Engineer: The target is the osmotically inducible protein OsmC, from Bacteroidota.

Target sequence: MITAIIGKEKYRTELLTGEHQLLADEQEEVGGKDVGPGPGEYLLMALASCTAITLRMYADRKEWPVEKIRVEINSEKVDNTTIFHRHIYIEGTVDETQRGRLLQIANACPVHKVLTNPIEIKTELR

Starting minibinder: QRRQELQRMLQRQQQRAQQIKQRHQQSGNYSEFALFREIWELVTRALRRFLRRRRRRRRSREEEEEEEEEEDEAFIFALSIVA

Predicted starting complex, target first:
């Protein structure tokens, strides 16, 4: 279960997930104090981390010599479409065939699939 | 043909995979990694049976490449359950 708690202070938000605690906020330009990433950044971080972890698991399973995986994502809006530009940097001795396969696996990461399929949000005020 | 047989084999795992997913989601210890590992174990057992029925005494390089591709399809299937 994920919990977000915000009081009256603009806009420091405590995020709780199991045993982990994180902060979210907004930039000063929109009234926040920038003490943590904004919600949009957390969305991109979910995709980036899912991509990196999925590739790490796959590379380890294949025993490919992948030393580091860096995933960079930025977002832009064109008309009514949001575009996530994901760039994956693989440090290690891998050939072009292996790199092509890593790309295919990246497109299969769970958060990628969730974001590219319909989502239903059921809400109750309690 | 072979790809279609693989997809049918993976699809036969779908219901059990979803039951495993529900059990993980209902537990107080939900972890996507733990779910993935259990689904991967389910699928690899089925994949090994699938490959045994088709295995010859000596595998050619082409047969090894096909089996790697089939394993990758099973990996992607397991990821799709986690999604």
């Amino acid at each position: 279960m994920i919990t977000a708690i915000i009081g009256k202070e603009k806009y420091r938000t405590e995020l709780l997930t199991g045993e982990h605690q994180l902060l979210a906020d907004e930039q000063e330009e929109v009234g926040g104090k920038d003490v943590g990433p904004g919600p949009g950044e957390y969305l991109l971080m979910a995709l980036a981390s899912c991509t990196a972890i999925t590739l790490r698991m796959y590379a380890d399973r294949k025993e490919w010599p992948v030393e580091k995986i860096r995933v960079e994502i930025n977002s832009e809006k064109v008309d009514n479409t949001t575009i996530f530009h994901r760039h994956i940097y693989i440090e290690g001795t891998v050939d072009e065939t292996q790199r092509g396969r890593l790309l295919q696996i990246a497109n299969a990461c769970p958060v990628h699939k969730v974001l590219t399929n319909p989502i239903e949000i059921k809400t109750e005020l309690r | 043909q072979r790809r279609q047989e693989l997809q049918r084999m993976l699809q036969r795992q779908q219901q059990r995979a979803q039951q495993i997913k529900q059990r993980h989601q209902q537990s107080g210890n939900y972890s996507e990694f733990a779910l993935f590992r259990e689904i991967w174990e389910l699928v690899t057992r089925a994949l090994r049976r699938f490959l045994r029925r088709r295995r010859r005494r000596r595998r050619s390089r082409e047969e090894e490449e096909e089996e790697e591709e089939e394993e990758d399809e099973a990996f992607i299937f397991a990821l799709s359950i986690v999604a």

Analyst: Every structure and binding effect discussed here is computed, not measured.

Engineer: Is D72→Y + A83→Y an upgrade for the binder?

Analyst: No, a predicted downgrade, so the starting design remains the incumbent. Binder D72, in helix 3, hydrogen-bonds to target Y58 and forms salt bridges with target K62 and R101. Tyrosine trades these for packing against target R101, Q104 and I105, while the binder's terminal residue meets target P110 either way. The pose shifts, and binder I76 loses its packing. The lost polar bonds may matter, but neither change is isolated.

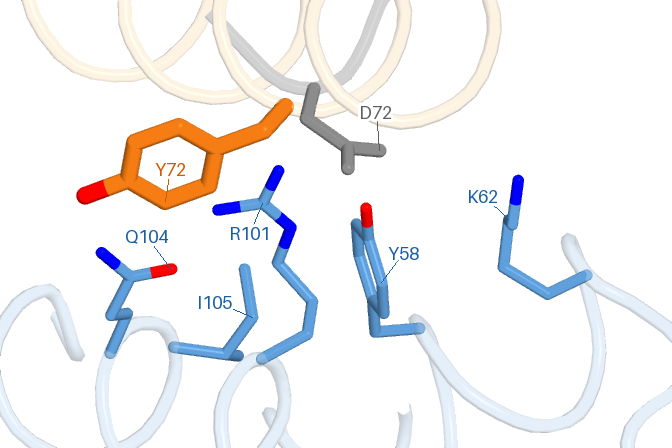
D72→Y with target Y58, K62, R101, Q104 and I105, showing the old side chain in gray, the new one in orange and target residues in blue. Each close-up shows one of several predicted models, with close polar atoms joined by dashes; a bond that most other predictions lack is treated as absent in the text.

Engineer: Is E68→S + F75→E a gain or a loss for binding, in your view?

Analyst: Seemingly a large loss, as predicted. Binder E68 only grazes target K62, but F75, also in helix 3, rests against target Y58, R61 and I105. No reliable pose emerges for this candidate. I suspect that a carboxylate, which is costly to take out of water, cannot stand in for the aromatic ring.

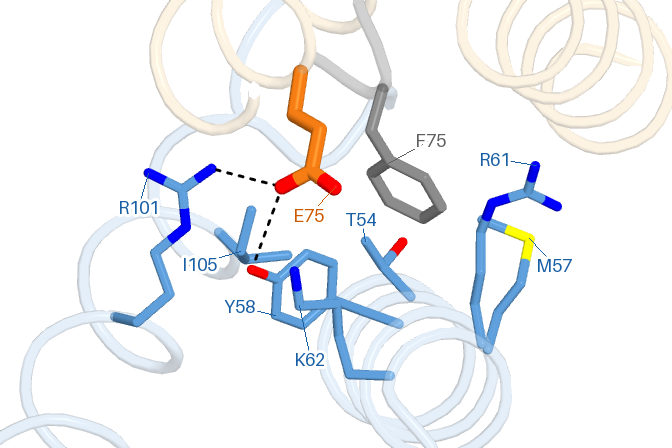
F75→E near target Y58, R61 and I105.

Engineer: Tell me whether D72→E + F75→D binds better or worse than the incumbent.

Analyst: Far worse, by prediction. Binder position 72 keeps its charge on a longer side chain, while position 75 again swaps its ring for an acid. The binder cannot be placed with confidence, so its new contacts are unknown. Losing the ring beside target Y58 and I105 is a plausible cause, though D72→E may contribute.

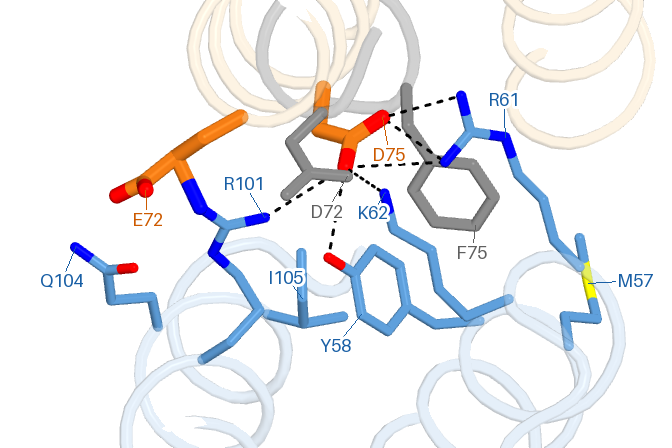
F75→D and D72→E among target Y58, R61, K62, R101 and I105.

Engineer: I'm curious whether E71→R + L79→E holds the target more firmly.

Analyst: No, much less firmly in the model. In binder helix 3, E71 pairs with target R61, and L79 nestles among target T54, A108 and P110. The candidate has no dependable pose, but it would presumably set like charges face to face and push an acid into a largely nonpolar patch.

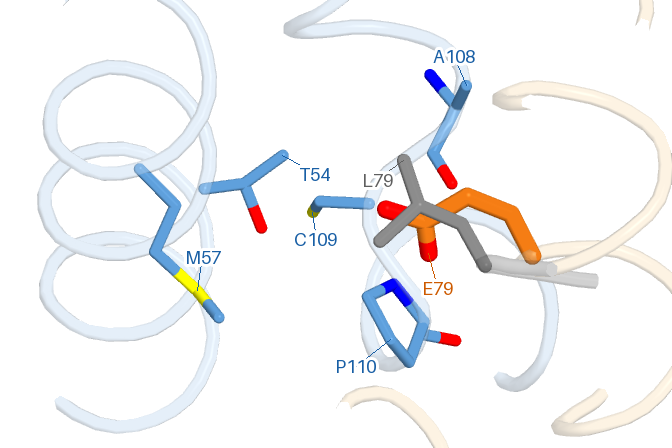
L79→E beside target T54, A108 and P110.

Engineer: So if I introduce E68→D + E73→Q, does binding go down?

Analyst: No, predicted binding goes up, and this becomes the incumbent. Where binder E68 only brushes target K62, the shorter aspartate forms salt bridges with target K62 and R101. Further along helix 3, position 73 goes from no lasting contact to a light touch on target Q104. Better placement of the negative charge seems the likelier benefit, although the changes come together.

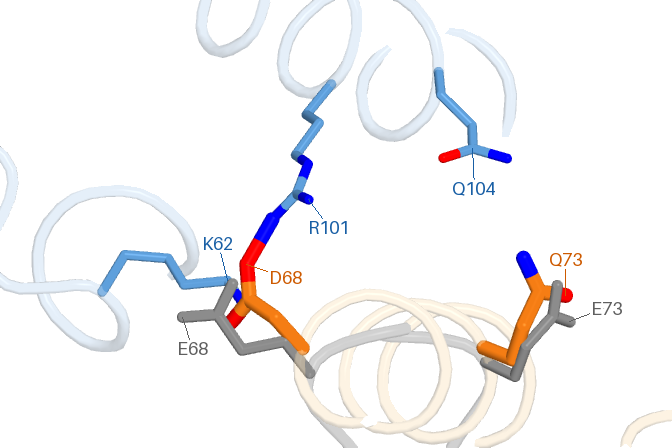
E68→D and E73→Q with target K62, R101 and Q104.

Engineer: Is D68→E + F75→L an upgrade on that?

Analyst: No, a steep computed downgrade. It undoes the aspartate that bridges target K62 and R101, and replaces the ring lying against target M57, Y58 and I105. No trustworthy pose results. Being hydrophobic may not be enough at binder position 75, but the reversal at 68 clouds that inference.

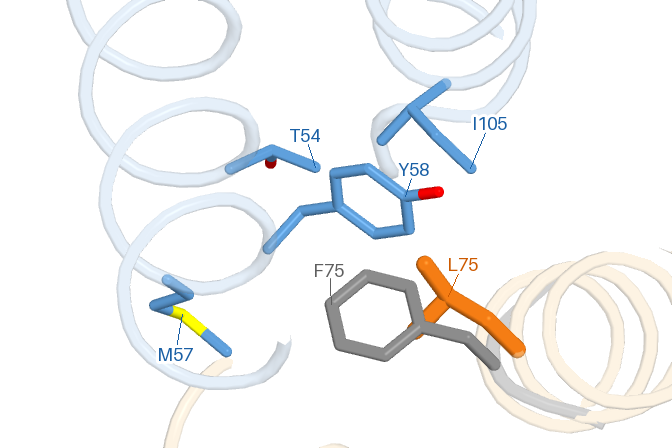
F75→L near target T54, M57, Y58 and I105.

Engineer: Would you call E71→I + V82→Y a gain or a loss?

Analyst: Seemingly a heavy loss in predicted binding. Isoleucine cannot make the salt bridges that binder E71 now forms with target R61 and K62. Near the end of helix 3, tyrosine adds bulk where V82 meets target P110. Either could be responsible, and the modelled placement is too uncertain to say which.

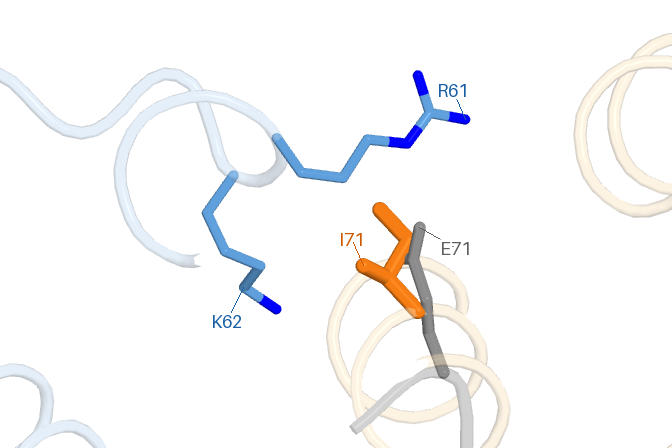
E71→I with target R61 and K62.

Engineer: Tell me whether Y30→L + E32→M leaves binding better or worse.

Analyst: Better, by prediction, and both changes join the incumbent. Neither old residue has a lasting target contact. Now binder L30, in a loop, meets target M1 and I2, and binder M32, in helix 2, lies against target P110 and V111. Binder F33 also gains target I53 and T54, though binder E71 loses its bridge to target R61. The nonpolar side chains appear to extend the interface over hydrophobic surface.

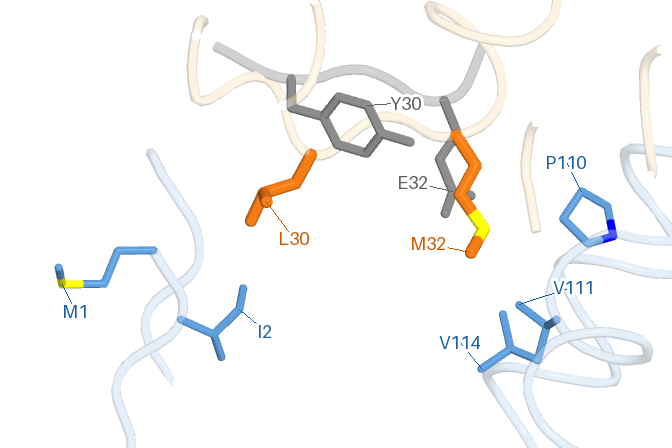
E32→M and Y30→L with target M1, I2, P110 and V111.

Engineer: Does R56→G + S60→T leave the target bound more firmly than the incumbent does?

Analyst: No, about as firmly in the model, so neither change is kept. Both sit in a binder loop and make no sustained contact with the target before or after, which probably explains the indifference.

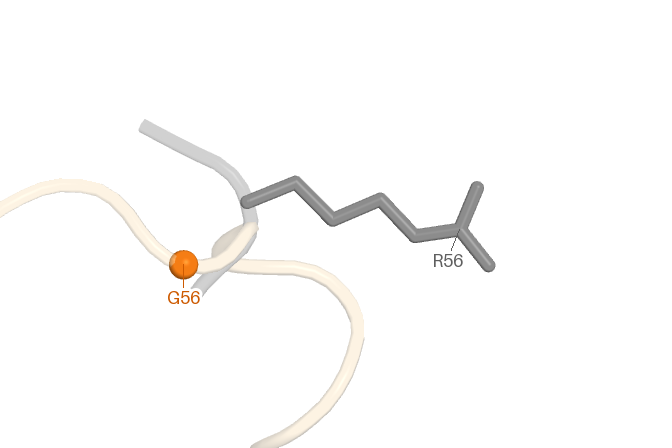
R56→G, with the old binder laid onto the new pose and no target residue near enough to draw.

Engineer: If I introduce E69→Q + L79→Q, does binding go down?

Analyst: Yes, predicted binding drops sharply. Binder position 69 skims target R101 either way. Binder Q79 hydrogen-bonds to the backbone of target N107 and A108 and contacts target K113, but gives up leucine's packing with target T54 and P110. Binder L30, M32 and F33 also lose contacts, while F36 and W40 gain some. The new hydrogen bonds apparently do not repay the lost nonpolar fit.

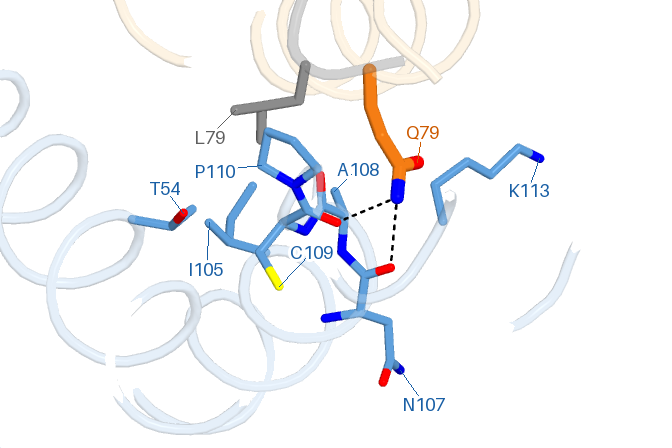
L79→Q among target T54, N107, A108, P110 and K113.

Engineer: Is D68→A + L79→I an upgrade?

Analyst: No, a large predicted downgrade. Alanine at binder position 68 forfeits the salt bridges to target K62 and R101. Isoleucine at 79 keeps target A108 and P110 and adds C109, but no longer reaches T54. The missing charge could hurt, as could a side chain that branches closer to the backbone than leucine does.

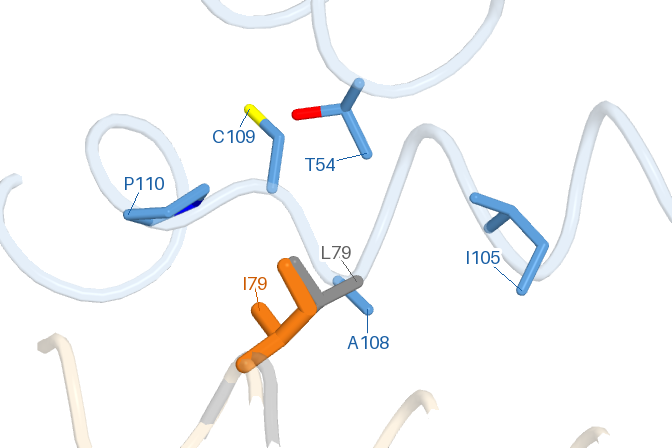
L79→I beside target T54, A108, C109 and P110.

Engineer: In your view, is W40→E + D72→Y a gain or a loss?

Analyst: Seemingly neither; the prediction is a wash, and the incumbent stays. In binder helix 2, position 40 exchanges packing against target R61 for a salt bridge to it. Binder Y72 again trades bonds to target Y58, K62 and R101 for packing on R101, Q104 and I105. Binder I76 loses its packing, while binder E69 picks up a bridge to target R101. So D72 is replaceable in this setting, perhaps because other acids compensate.

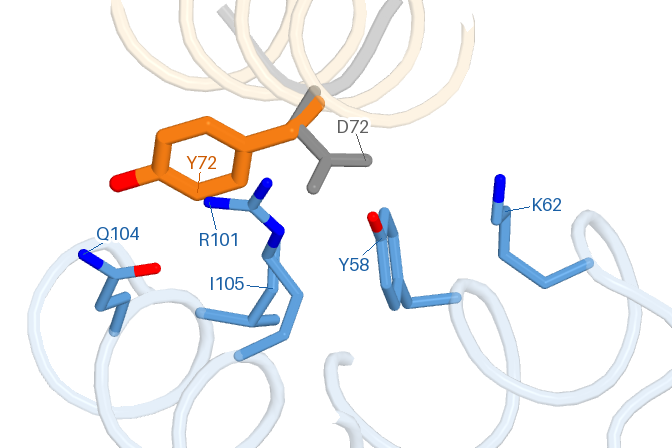
D72→Y with target Y58, K62, R101, Q104 and I105.

Engineer: Tell me whether Q1→N + V82→A binds better or worse than the incumbent.

Analyst: Better, as computed, so this is the new incumbent. The binder's first residue has no stable target contact in either form, and alanine at 82 only grazes target P110, where valine packs against it. Meanwhile binder F33 reaches that proline, and binder E71 regains its bridge to target R61. A smaller side chain may let the helices settle differently, but the changed residues' own contacts do not explain the gain.

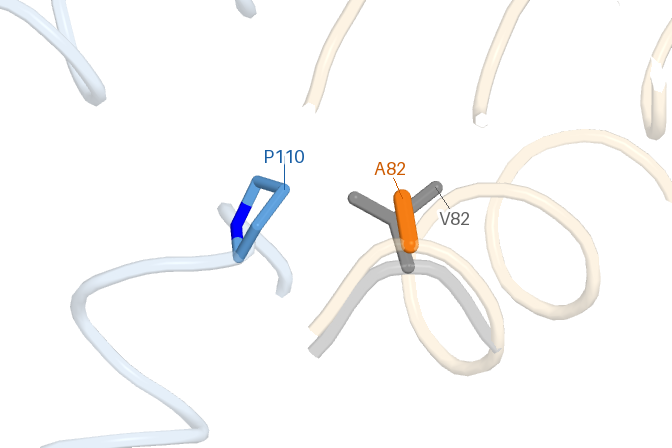
V82→A next to target P110.

Engineer: I'm curious whether F36→P + D72→E grips the target more firmly.

Analyst: No, the expected grip is far weaker. Binder F36 leans on target M57, and binder D72 bonds to target Y58, K62 and R101. The candidate yields no credible pose. Proline removes the aromatic ring and, lacking a backbone NH, may disrupt helix 2. Glutamate at 72 again comes with a large loss, so it cannot be cleared.

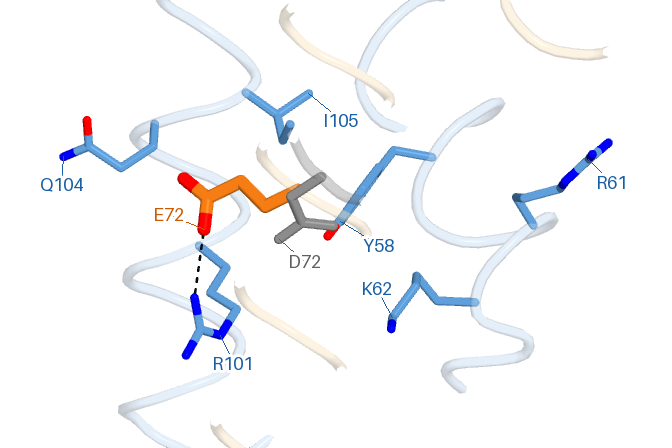
D72→E near target Y58, K62 and R101.

Engineer: So with M32→W + D68→E, does binding go down?

Analyst: Yes, it drops a long way in the prediction. Tryptophan meets target P110 and V111 just as methionine does, so the contacts reveal little about its bulk. Binder E68 keeps the bridge to target R101 but loses the one to target K62. That fits a preference for the shorter acid without proving it.

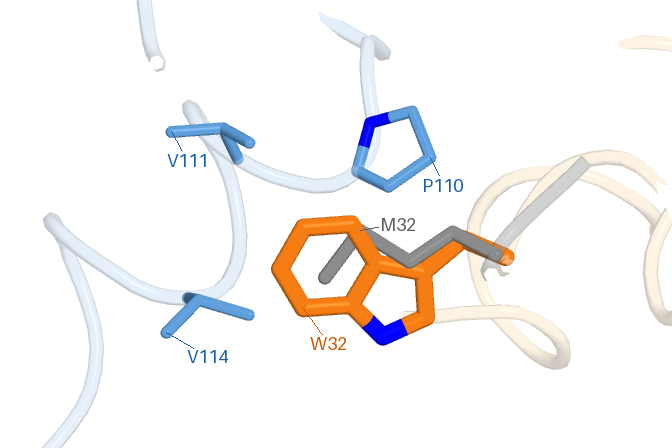
M32→W with target P110, V111 and V114.

Engineer: Is F33→Y + F36→V an upgrade?

Analyst: No, a major downgrade in modelled binding. Binder F33, in helix 2, contacts target C50, I53, T54, M57 and P110, whereas tyrosine retains only M57. Valine at binder position 36 still reaches that methionine. The added hydroxyl may fit poorly in this mostly nonpolar site, though the smaller neighbour could share the blame.

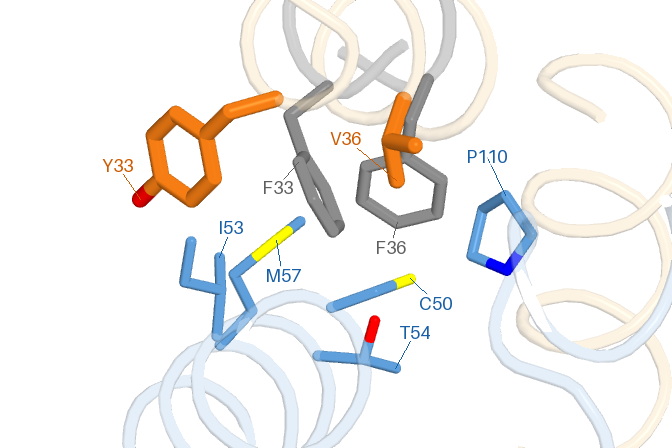
F33→Y and F36→V with target C50, I53, T54, M57 and P110.

Engineer: Do you see F33→L + A82→G as a gain or a loss?

Analyst: Seemingly a large loss, going by the prediction. Leucine at binder position 33 likewise keeps only target M57, suggesting that the site suits phenylalanine's shape. Glycine at 82 skims target P110 as alanine does, but may loosen the end of helix 3. Binder E71 also loses its bridge to target R61.

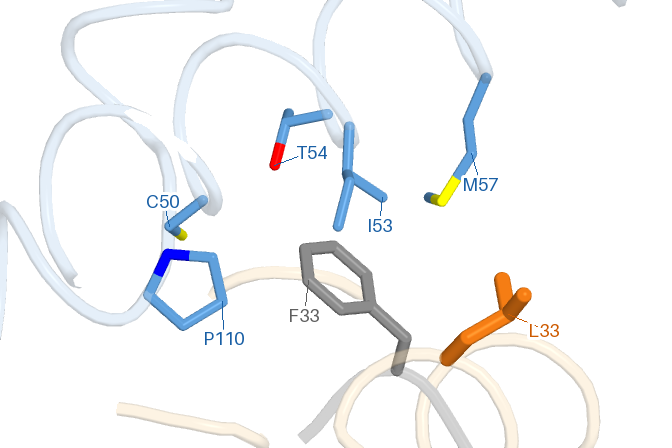
F33→L among target C50, I53, T54, M57 and P110.

Engineer: Tell me whether E71→Y + L79→F leaves binding better or worse.

Analyst: Worse, by prediction. Tyrosine reduces the salt bridge with target R61 to a glancing touch. Phenylalanine keeps leucine's contacts with target T54, A108 and P110, yet binder M32 and F33 lose some packing, and the bridge to target R101 passes from binder D68 to E69. The lost charge, the extra bulk or both may unsettle the fit.

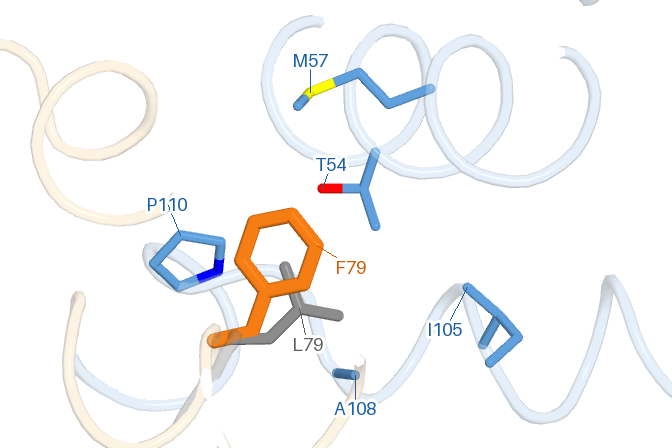
L79→F beside target T54, A108 and P110.

Engineer: Does F33→V + E71→S hold the target more firmly than the incumbent?

Analyst: No, less firmly in the model. Of the ring's partners, valine retains only target M57, and serine loses the bridge to target R61. Binder L30 also leaves target M1, while binder S80 gains a backbone hydrogen bond with target K113. Reduced packing and charge pairing probably account for the decline.

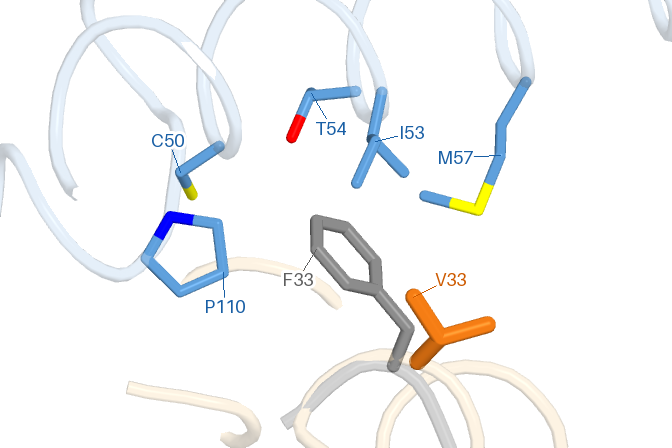
F33→V with target C50, I53, T54, M57 and P110.

Engineer: Which design comes out best overall?

Analyst: The incumbent carrying Q1→N + Y30→L + E32→M + E68→D + E73→Q + V82→A. It is predicted to bind far better than the starting design, and its interface is modelled with confidence.

Its sequence: NRRQELQRMLQRQQQRAQQIKQRHQQSGNLSMFALFREIWELVTRALRRFLRRRRRRRRSREEEEEEDEEEDQAFIFALSIAA

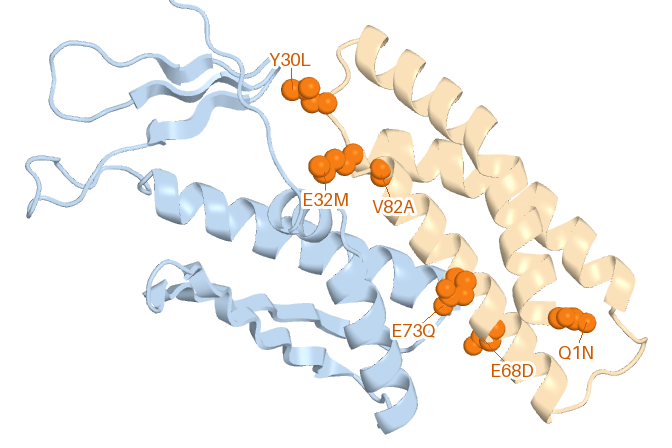
The whole final complex, with the target in pale blue, the binder in pale orange and side chains that differ from the start as orange spheres.

Engineer: What does this target want from a binder?

Analyst: The predictions favor closely fitted nonpolar side chains beside a cluster of acids, though the changes come in pairs, so each preference is an inference. Binder F33 covers the patch around target I53, T54, M57 and P110, with binder F36 also on M57. Binder F75 sets a ring against target Y58 and I105, while binder I76 and L79 pack around target A108. Nonpolar binder L30 and M32 extend the interface to the target's N-terminus and its P110 and V111, and alanine suits binder position 82.

The target's R61, K62 and R101 favor acidic partners, supplied by binder D68, E71 and D72. The short aspartate looks preferable at 68, whereas tyrosine at 72 breaks even when paired with an acid at 40.

The predictions argue against acids at binder positions 75 and 79, glutamine at 79, proline in helix 2, and removing the negative charge at 68 or 71. Even candidates with conservative replacements for binder F33, F75 or L79 fall behind, so shape appears to matter there as well as hydrophobicity.